Side-chain swaps in a nanobody against a Paraclostridium bifermentans protein

Target sequence: MQIEEIYSYVNNLRGKIIICGDFNQTNIKIKDYYDLSILFSCENIETFQPSKSRIDYIFMSKNLRPSRYKVEFINLSDHYPVIGEFII

Starting nanobody: QVQLVESGGGLVQAGGSLRLSCAASGSSTTFEFSGWYRQAPGKQRELVAAIFDNGGTMYADSVKGRFTLSRDNAKNTVYLQMNSLKPEDTAVYYCNVYGENTYWGQGTQVTVSS

The predicted pose of the binder on its target:
Amino acid sequence: MQIEEIYSYVNNLRGKIIICGDFNQTNIKIKDYYDLSILFSCENIETFQPSKSRIDYIFMSKNLRPSRYKVEFINLSDHYPVIGEFII
Amino acid sequence: QVQLVESGGGLVQAGGSLRLSCAASGSSTTFEFSGWYRQAPGKQRELVAAIFDNGGTMYADSVKGRFTLSRDNAKNTVYLQMNSLKPEDTAVYYCNVYGENTYWGQGTQVTVSS
């Protein structure tokens, strides 16, 4: 997945935007988007069990306000679900 | 490059108030957000309040209505007014600035006695 391609696409969008999913890489940043895990001090909590890494992200546009972030430790996959809550 | 200095912590009785300050010094700072986090003994660090680069704020549910975050851009300082303090607010409070680089203060102890 190409971060520059994602940024080019979303930079032309309007409204409240959430970018989320499996980025298959640690330390992903998207310019002008907030990383919920970092905001809530959860950046060291793994989302992928085999490598114990955070590779699943929730990014939000600046016109959103988050209210909660968590990782659910459910053993239904080798990835843990990530959950974000927002105030609209 | 940037130094953050927290002040205003201390010992206070439950129901009391404290005002924390976080003064930034050094190079000009561009940030995505900044604010206050706290860590009680044996617990993970948690977000208390944050201010974003567009001026919006957010608060943890446990402090809403009791704590107020404000910023003085001329002094490059962020304040946390803490009212109606409870023993469970006892923690080391850390100031944070996040952006291209991440900076943390050294922490200021807040102790709320019953």

The target is an endonuclease/exonuclease/phosphatase family protein, possibly just one domain of it. The site joins a helical stretch, I38, L39 and F40, to loop residues such as Y34, K62, R65 and P66 and the strand residue M60. The nanobody meets it with its three CDR loops and with framework residues Y37 and L47. Numbering is sequential along each chain, with no antibody scheme applied.

Every structure and outcome here is computed, and nothing has been measured. Each mutant is made from the running best and compared with it, beginning with the starting nanobody. Swaps are always in the binder.

Q: What happens with F33→V in CDR1, F52→Y in CDR2 and E100→D in CDR3?

A: The mutant is predicted to bind much more weakly, with no dependable pose. F33 normally covers target I38 and L39, and F52 lies against target Y34, L39, M60 and R65, while E100 only grazes the target. A smaller side chain or an added hydroxyl may upset this packing, but the swaps cannot be separated.

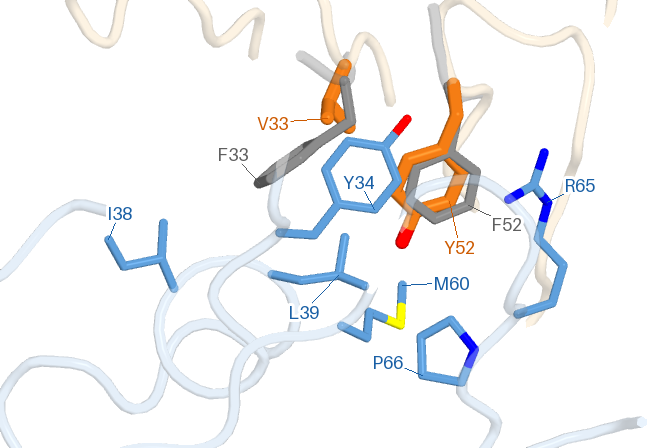
F52→Y and F33→V overlaid on the earlier pose near target Y34, I38, L39 and M60, with old side chains gray, new ones orange and target residues blue. The close-ups each come from a single predicted structure, whose polar contacts are dashed; the description keeps to bonds found in a majority of the models.

Q: What about Y98→D in CDR3?

A: Predicted binding is far weaker, and the model finds no convincing placement. The tyrosine rests on target I38. Aspartate replaces a broad ring with a short, charged group, probably a poor partner for that hydrophobic side chain.

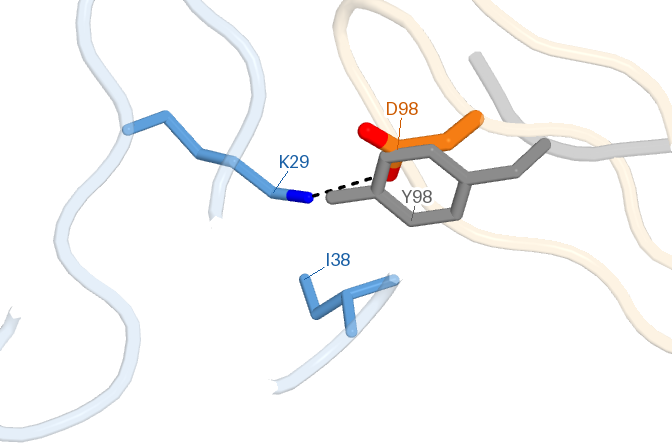
Y98→D with target K29 and I38.

Q: How does T102→L in CDR3 fare?

A: It is predicted to bind more tightly and becomes the running best. Threonine has no stable contact, whereas the longer, nonpolar leucine reaches target I38, which likely explains the gain. Binder F33 shifts from target I38 to Y34, and binder E32 gains a salt bridge to target K62.

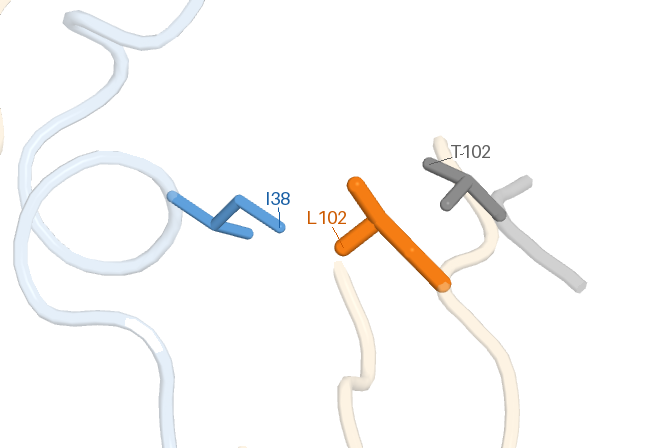
T102→L with target I38.

Q: What comes of F31→Y in CDR1 with G56→Y and M58→L in CDR2?

A: Predicted binding is about the same, so the running best stays. Neither new tyrosine holds a contact in this model. M58 touches target F40 and P66, and leucine keeps only P66. Other contacts reshuffle with no net benefit.

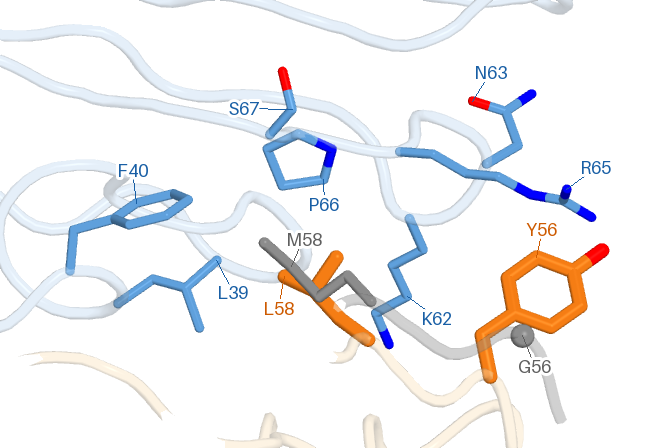
M58→L and G56→Y near target F40, R65 and P66.

Q: And F33→I with D53→T in CDR2?

A: The prediction hardly moves, and neither swap is kept. Isoleucine covers target Y34 and L39 just as phenylalanine does, suggesting that a ring is unnecessary here. D53 by now only brushes target K62, so threonine has little to lose by making no contact.

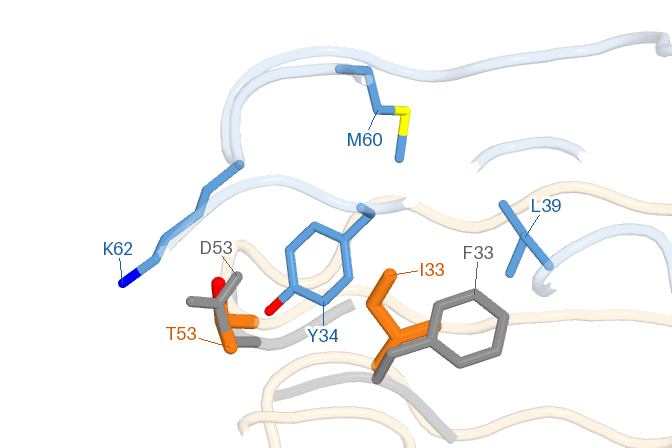
F33→I and D53→T near target Y34, L39 and K62.

Q: What do F52→Q and M58→E do together?

A: They are predicted to weaken binding greatly, leaving no reliable pose. In the running best, F52 meets target Y34, R65 and P66, and M58 meets target F40 and P66. A polar amide and a charged carboxylate plausibly suit this largely nonpolar surface poorly, though their shares in the loss are unknown.

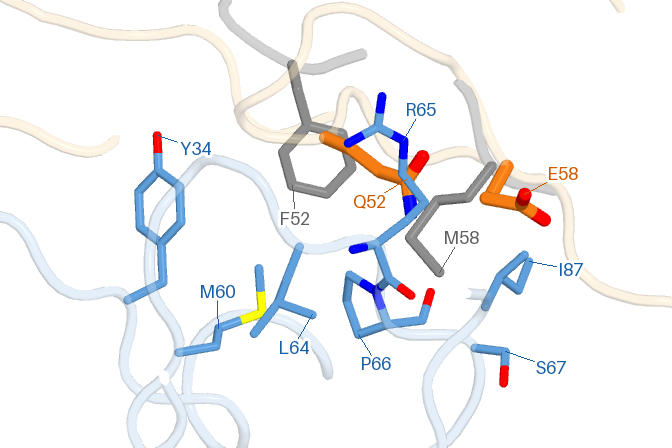
F52→Q and M58→E overlaid on the earlier pose near target Y34, R65 and P66.

Q: What follows from E32→P in CDR1, F52→Y and Y98→Q?

A: This mutant is expected to bind far more weakly, and its placement is uncertain. Proline cannot make the salt bridge from E32 to target K62. Glutamine lacks the ring of Y98, which now spans target Y34, I38 and L39 while that residue also hydrogen bonds to the target's D35 backbone. F52→Y again accompanies a large loss, but is never tested alone.

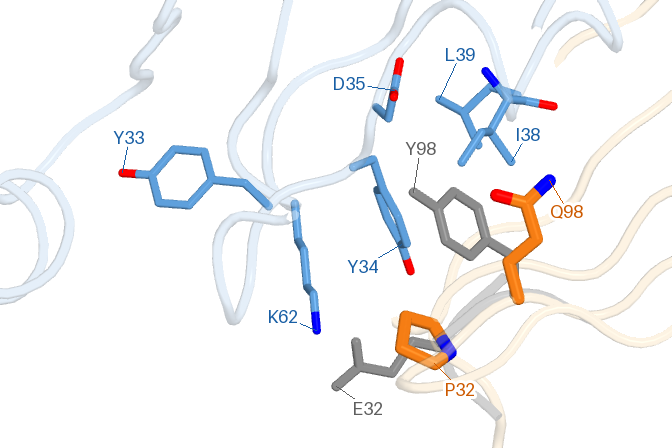
Y98→Q and E32→P overlaid on the earlier pose near target Y34, D35, I38, L39 and K62.

Q: How about F33→I and M58→L with A50→L in CDR2?

A: Binding is predicted to be tighter, and all three enter the running best. Leucine at 50 reaches target L39, where alanine has no steady contact. I33 keeps target Y34 and L39, and L58 keeps target F40 while trading P66 for S67. Framework R45 also gains a backbone hydrogen bond to target S41. The other two swaps have appeared in neutral mutants, which points to L50 without isolating it.

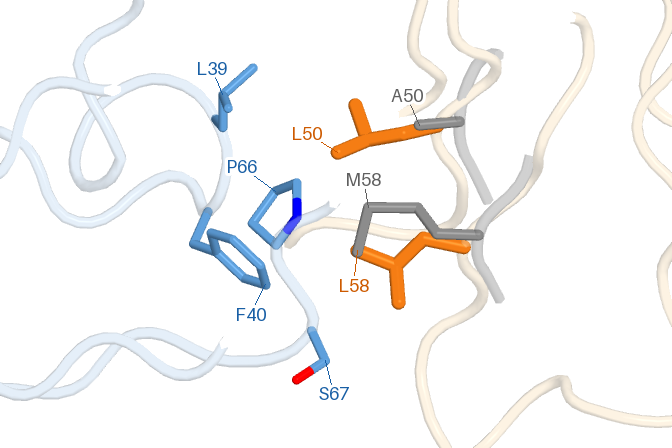
M58→L and A50→L near target L39, F40, P66 and S67.

Q: What is the effect of L50→A with L58→V?

A: The pair is predicted to bind more weakly, so both leucines stay. Alanine loses target L39, and valine retains target S67 but loses F40. The backbone bond from binder R45 to target S41 also disappears. The shorter side chains seem unable to reach the helix.

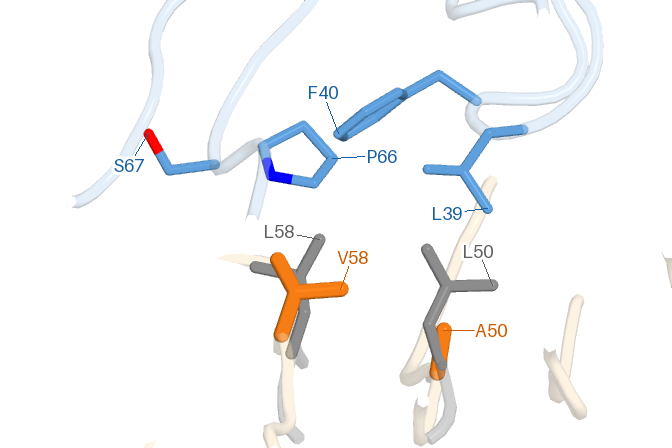
L58→V and L50→A near target L39, F40 and S67.

Q: What does G99→R in CDR3 do?

A: Modelled binding becomes much weaker. Glycine just skims target Y34, and arginine finds no steady partner. Next door, binder Y98 loses target I38 and its hydrogen bond to the target's D35 backbone. Glycine's small size or backbone freedom may be what lets Y98 sit properly.

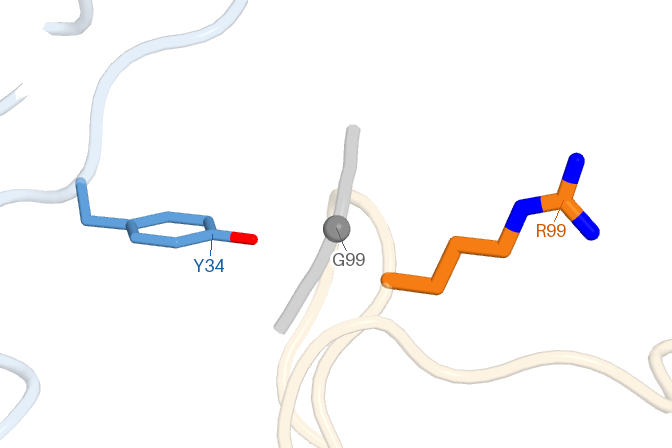
G99→R with target Y34.

Q: What about N54→A and G56→Y, both in CDR2?

A: This mutant is predicted to bind more tightly and takes over as the running best. Position 54 has no steady contact before or after. Where glycine barely reaches target R65, tyrosine lies across target R65, P66 and I87 and hydrogen bonds to the P66 backbone, making it the likelier source of the gain. The same swap made no lasting contact earlier, so its fit seems to depend on the surrounding residues.

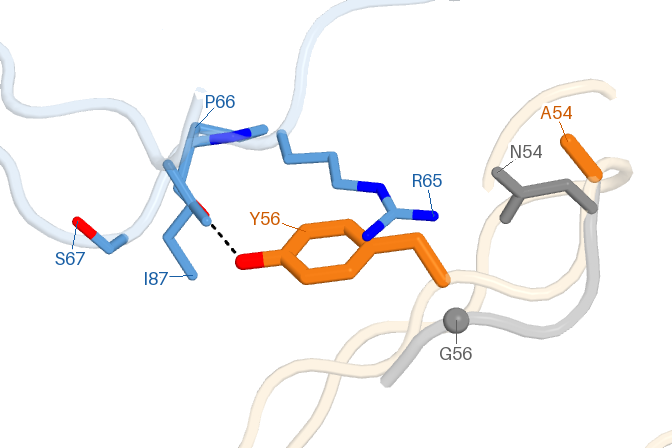
G56→Y and N54→A near target R65, P66 and I87.

Q: How does Y56→I compare?

A: It is predicted to bind more weakly. Isoleucine keeps target R65 but loses P66, I87 and the hydrogen bond, and binder L58 slips off target S67. This single swap shows that tyrosine matters in the model, apparently for more than being hydrophobic.

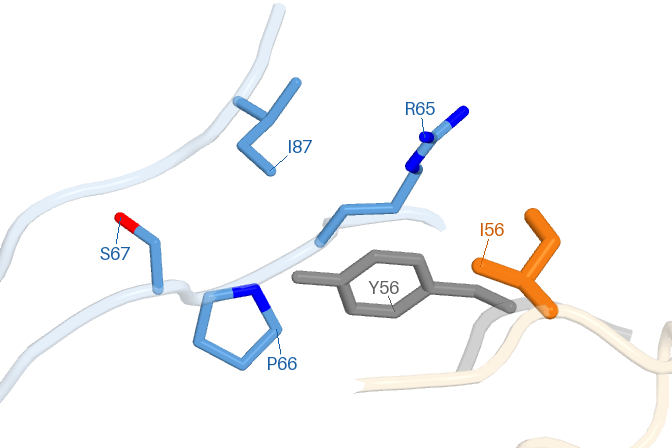
Y56→I with target R65, P66, S67 and I87.

Q: What results from L50→A, Y56→S and L102→I?

A: Weaker binding is predicted. Alanine again gives up target L39, and serine touches only target R65, its hydroxyl presumably too close to the binder's backbone to stand in for tyrosine's. I102 still meets target I38. A new salt bridge from binder D61 to target R68 does not make up the difference.

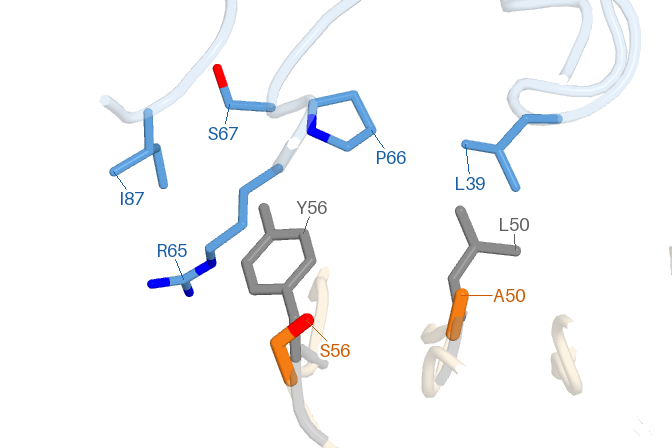
Y56→S and L50→A near target L39, R65, P66 and I87.

Q: And S28→T and T30→D in CDR1, with E100→P?

A: Predicted binding is essentially unchanged, and the running best stands. Positions 28 and 30 hold no target contact in either form. E100 has none either, and proline only grazes target D32 and Y34.

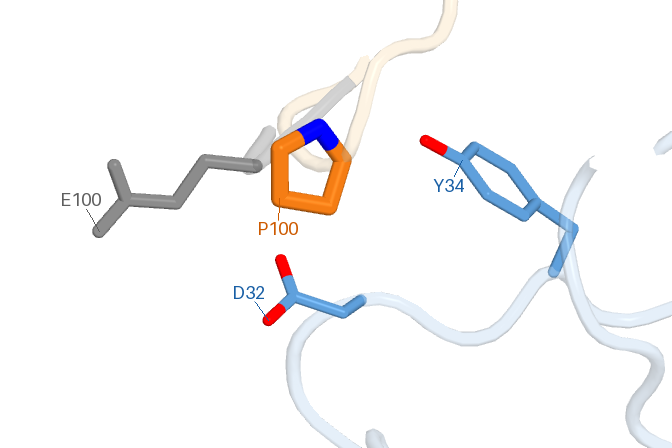
E100→P with target D32 and Y34.

Q: What happens with Y56→H and Y98→M?

A: The mutant is predicted to bind far more weakly. Histidine's smaller ring keeps only target R65. Methionine keeps target L39 but loses Y34, I38 and the bond to the D35 backbone. Binder I33, F52 and L102 each lose a contact too, suggesting that the two tyrosines help seat their neighbors.

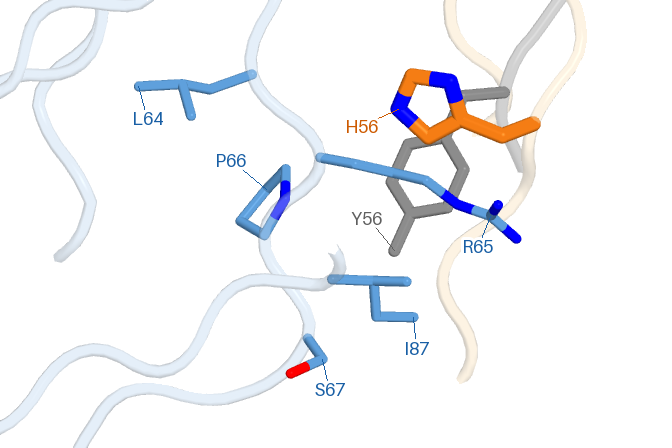
Y56→H with target R65, P66 and I87.

Q: What do T30→D and F31→Y bring?

A: The model predicts much the same binding, and neither is carried forward. Neither position engages the target, so the added charge and hydroxyl probably face solvent.

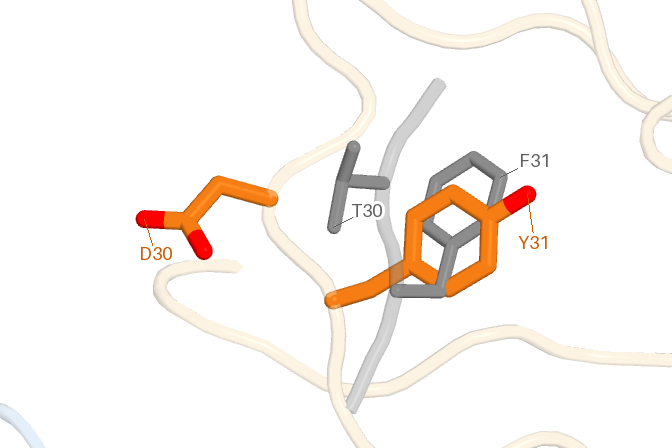
T30→D and F31→Y, with no target residue near enough to draw.

Q: How do E32→Q, Y98→M and G99→I fare?

A: Together they are predicted to bind more weakly. Q32 still touches target K62 and hydrogen bonds to target Y34, but without a charge it cannot form the salt bridge. M98 retains only target Y34, and I99 has no stable contact. The contacts do not explain why this loss is milder than with other swaps at 98 and 99.

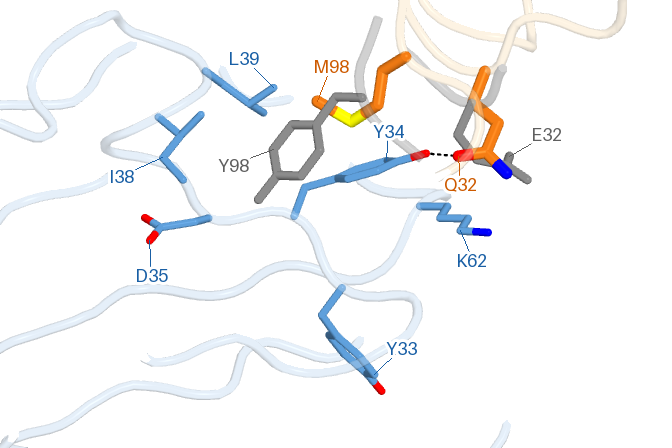
Y98→M and E32→Q near target Y34, D35, I38, L39 and K62.

Q: What about F31→Y alone?

A: It leaves predicted binding about level and is not kept. Neither ring makes steady contact with the target, so the extra hydroxyl has no apparent job.

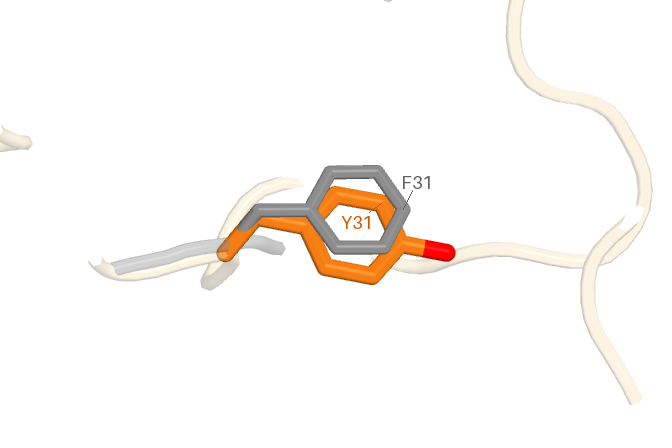
F31→Y, with no target residue near enough to draw.

Q: What comes of E32→M, I33→N and Y56→M?

A: Binding is predicted to be much weaker. M32 loses target Y34 and the salt bridge to K62, polar N33 keeps target Y34 but lets go of L39, and M56 reaches only target R65. Framework Y37 and R45 also lose contacts, so the disruption extends beyond the swapped positions.

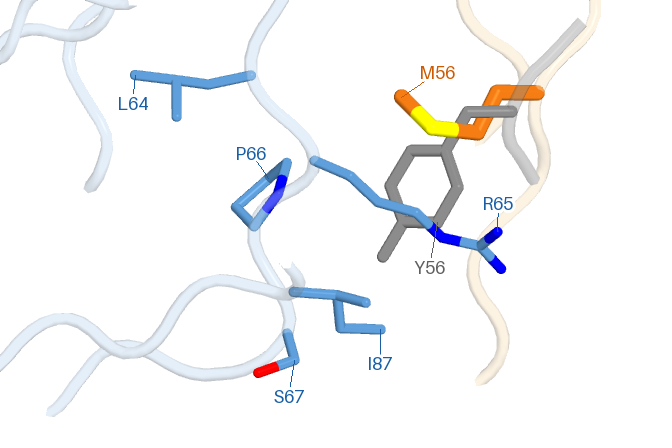
Y56→M with target R65, P66 and I87.

The best design overall carries F33→I, A50→L, N54→A, G56→Y, M58→L and T102→L. It is predicted to bind far more tightly than the starting nanobody, with a confidently modelled interface.

Final nanobody: QVQLVESGGGLVQAGGSLRLSCAASGSSTTFEISGWYRQAPGKQRELVALIFDAGYTLYADSVKGRFTLSRDNAKNTVYLQMNSLKPEDTAVYYCNVYGENLYWGQGTQVTVSS

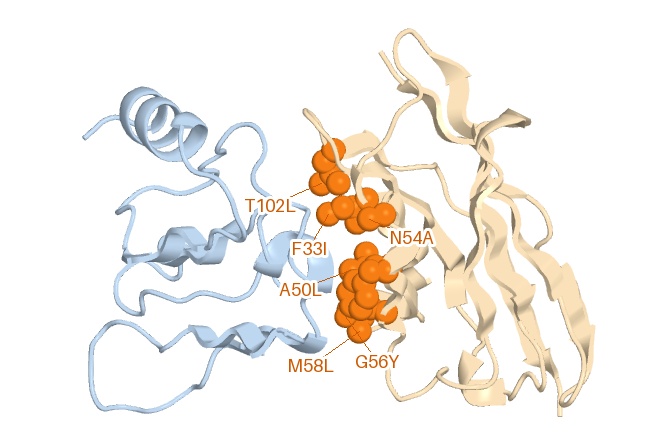
The whole final complex, with the target pale blue, the binder pale orange and the side chains that differ from the start as orange spheres.

Q: What does this target want from a binder?

A: The predictions favor nonpolar side chains long enough to cover the target's helix: L102 on I38, I33 and L50 on L39, and L47 and L58 on F40. They also favor two tyrosines that combine broad packing with a hydrogen bond to the target's backbone. Y98 spans target Y34, I38 and L39 and bonds to D35, while Y56 spans target R65, P66 and I87 and bonds to P66. Binder F52 adds packing against target M60 and P66.

Polar contacts complete the modelled interface. Binder E32 pairs with target K62, binder R45 with target S41 and E43, and binder Y37 with the target's L39 backbone. Binder positions 28, 30 and 31 appear indifferent to the swaps tried.

The predictions argue against replacing either of those tyrosines or putting a bulky residue in place of G99. Less directly, since the swaps come in groups, they also disfavor shortening 50 and 58, removing the charge at 32, and placing polar or charged side chains at 33, 52 and 58.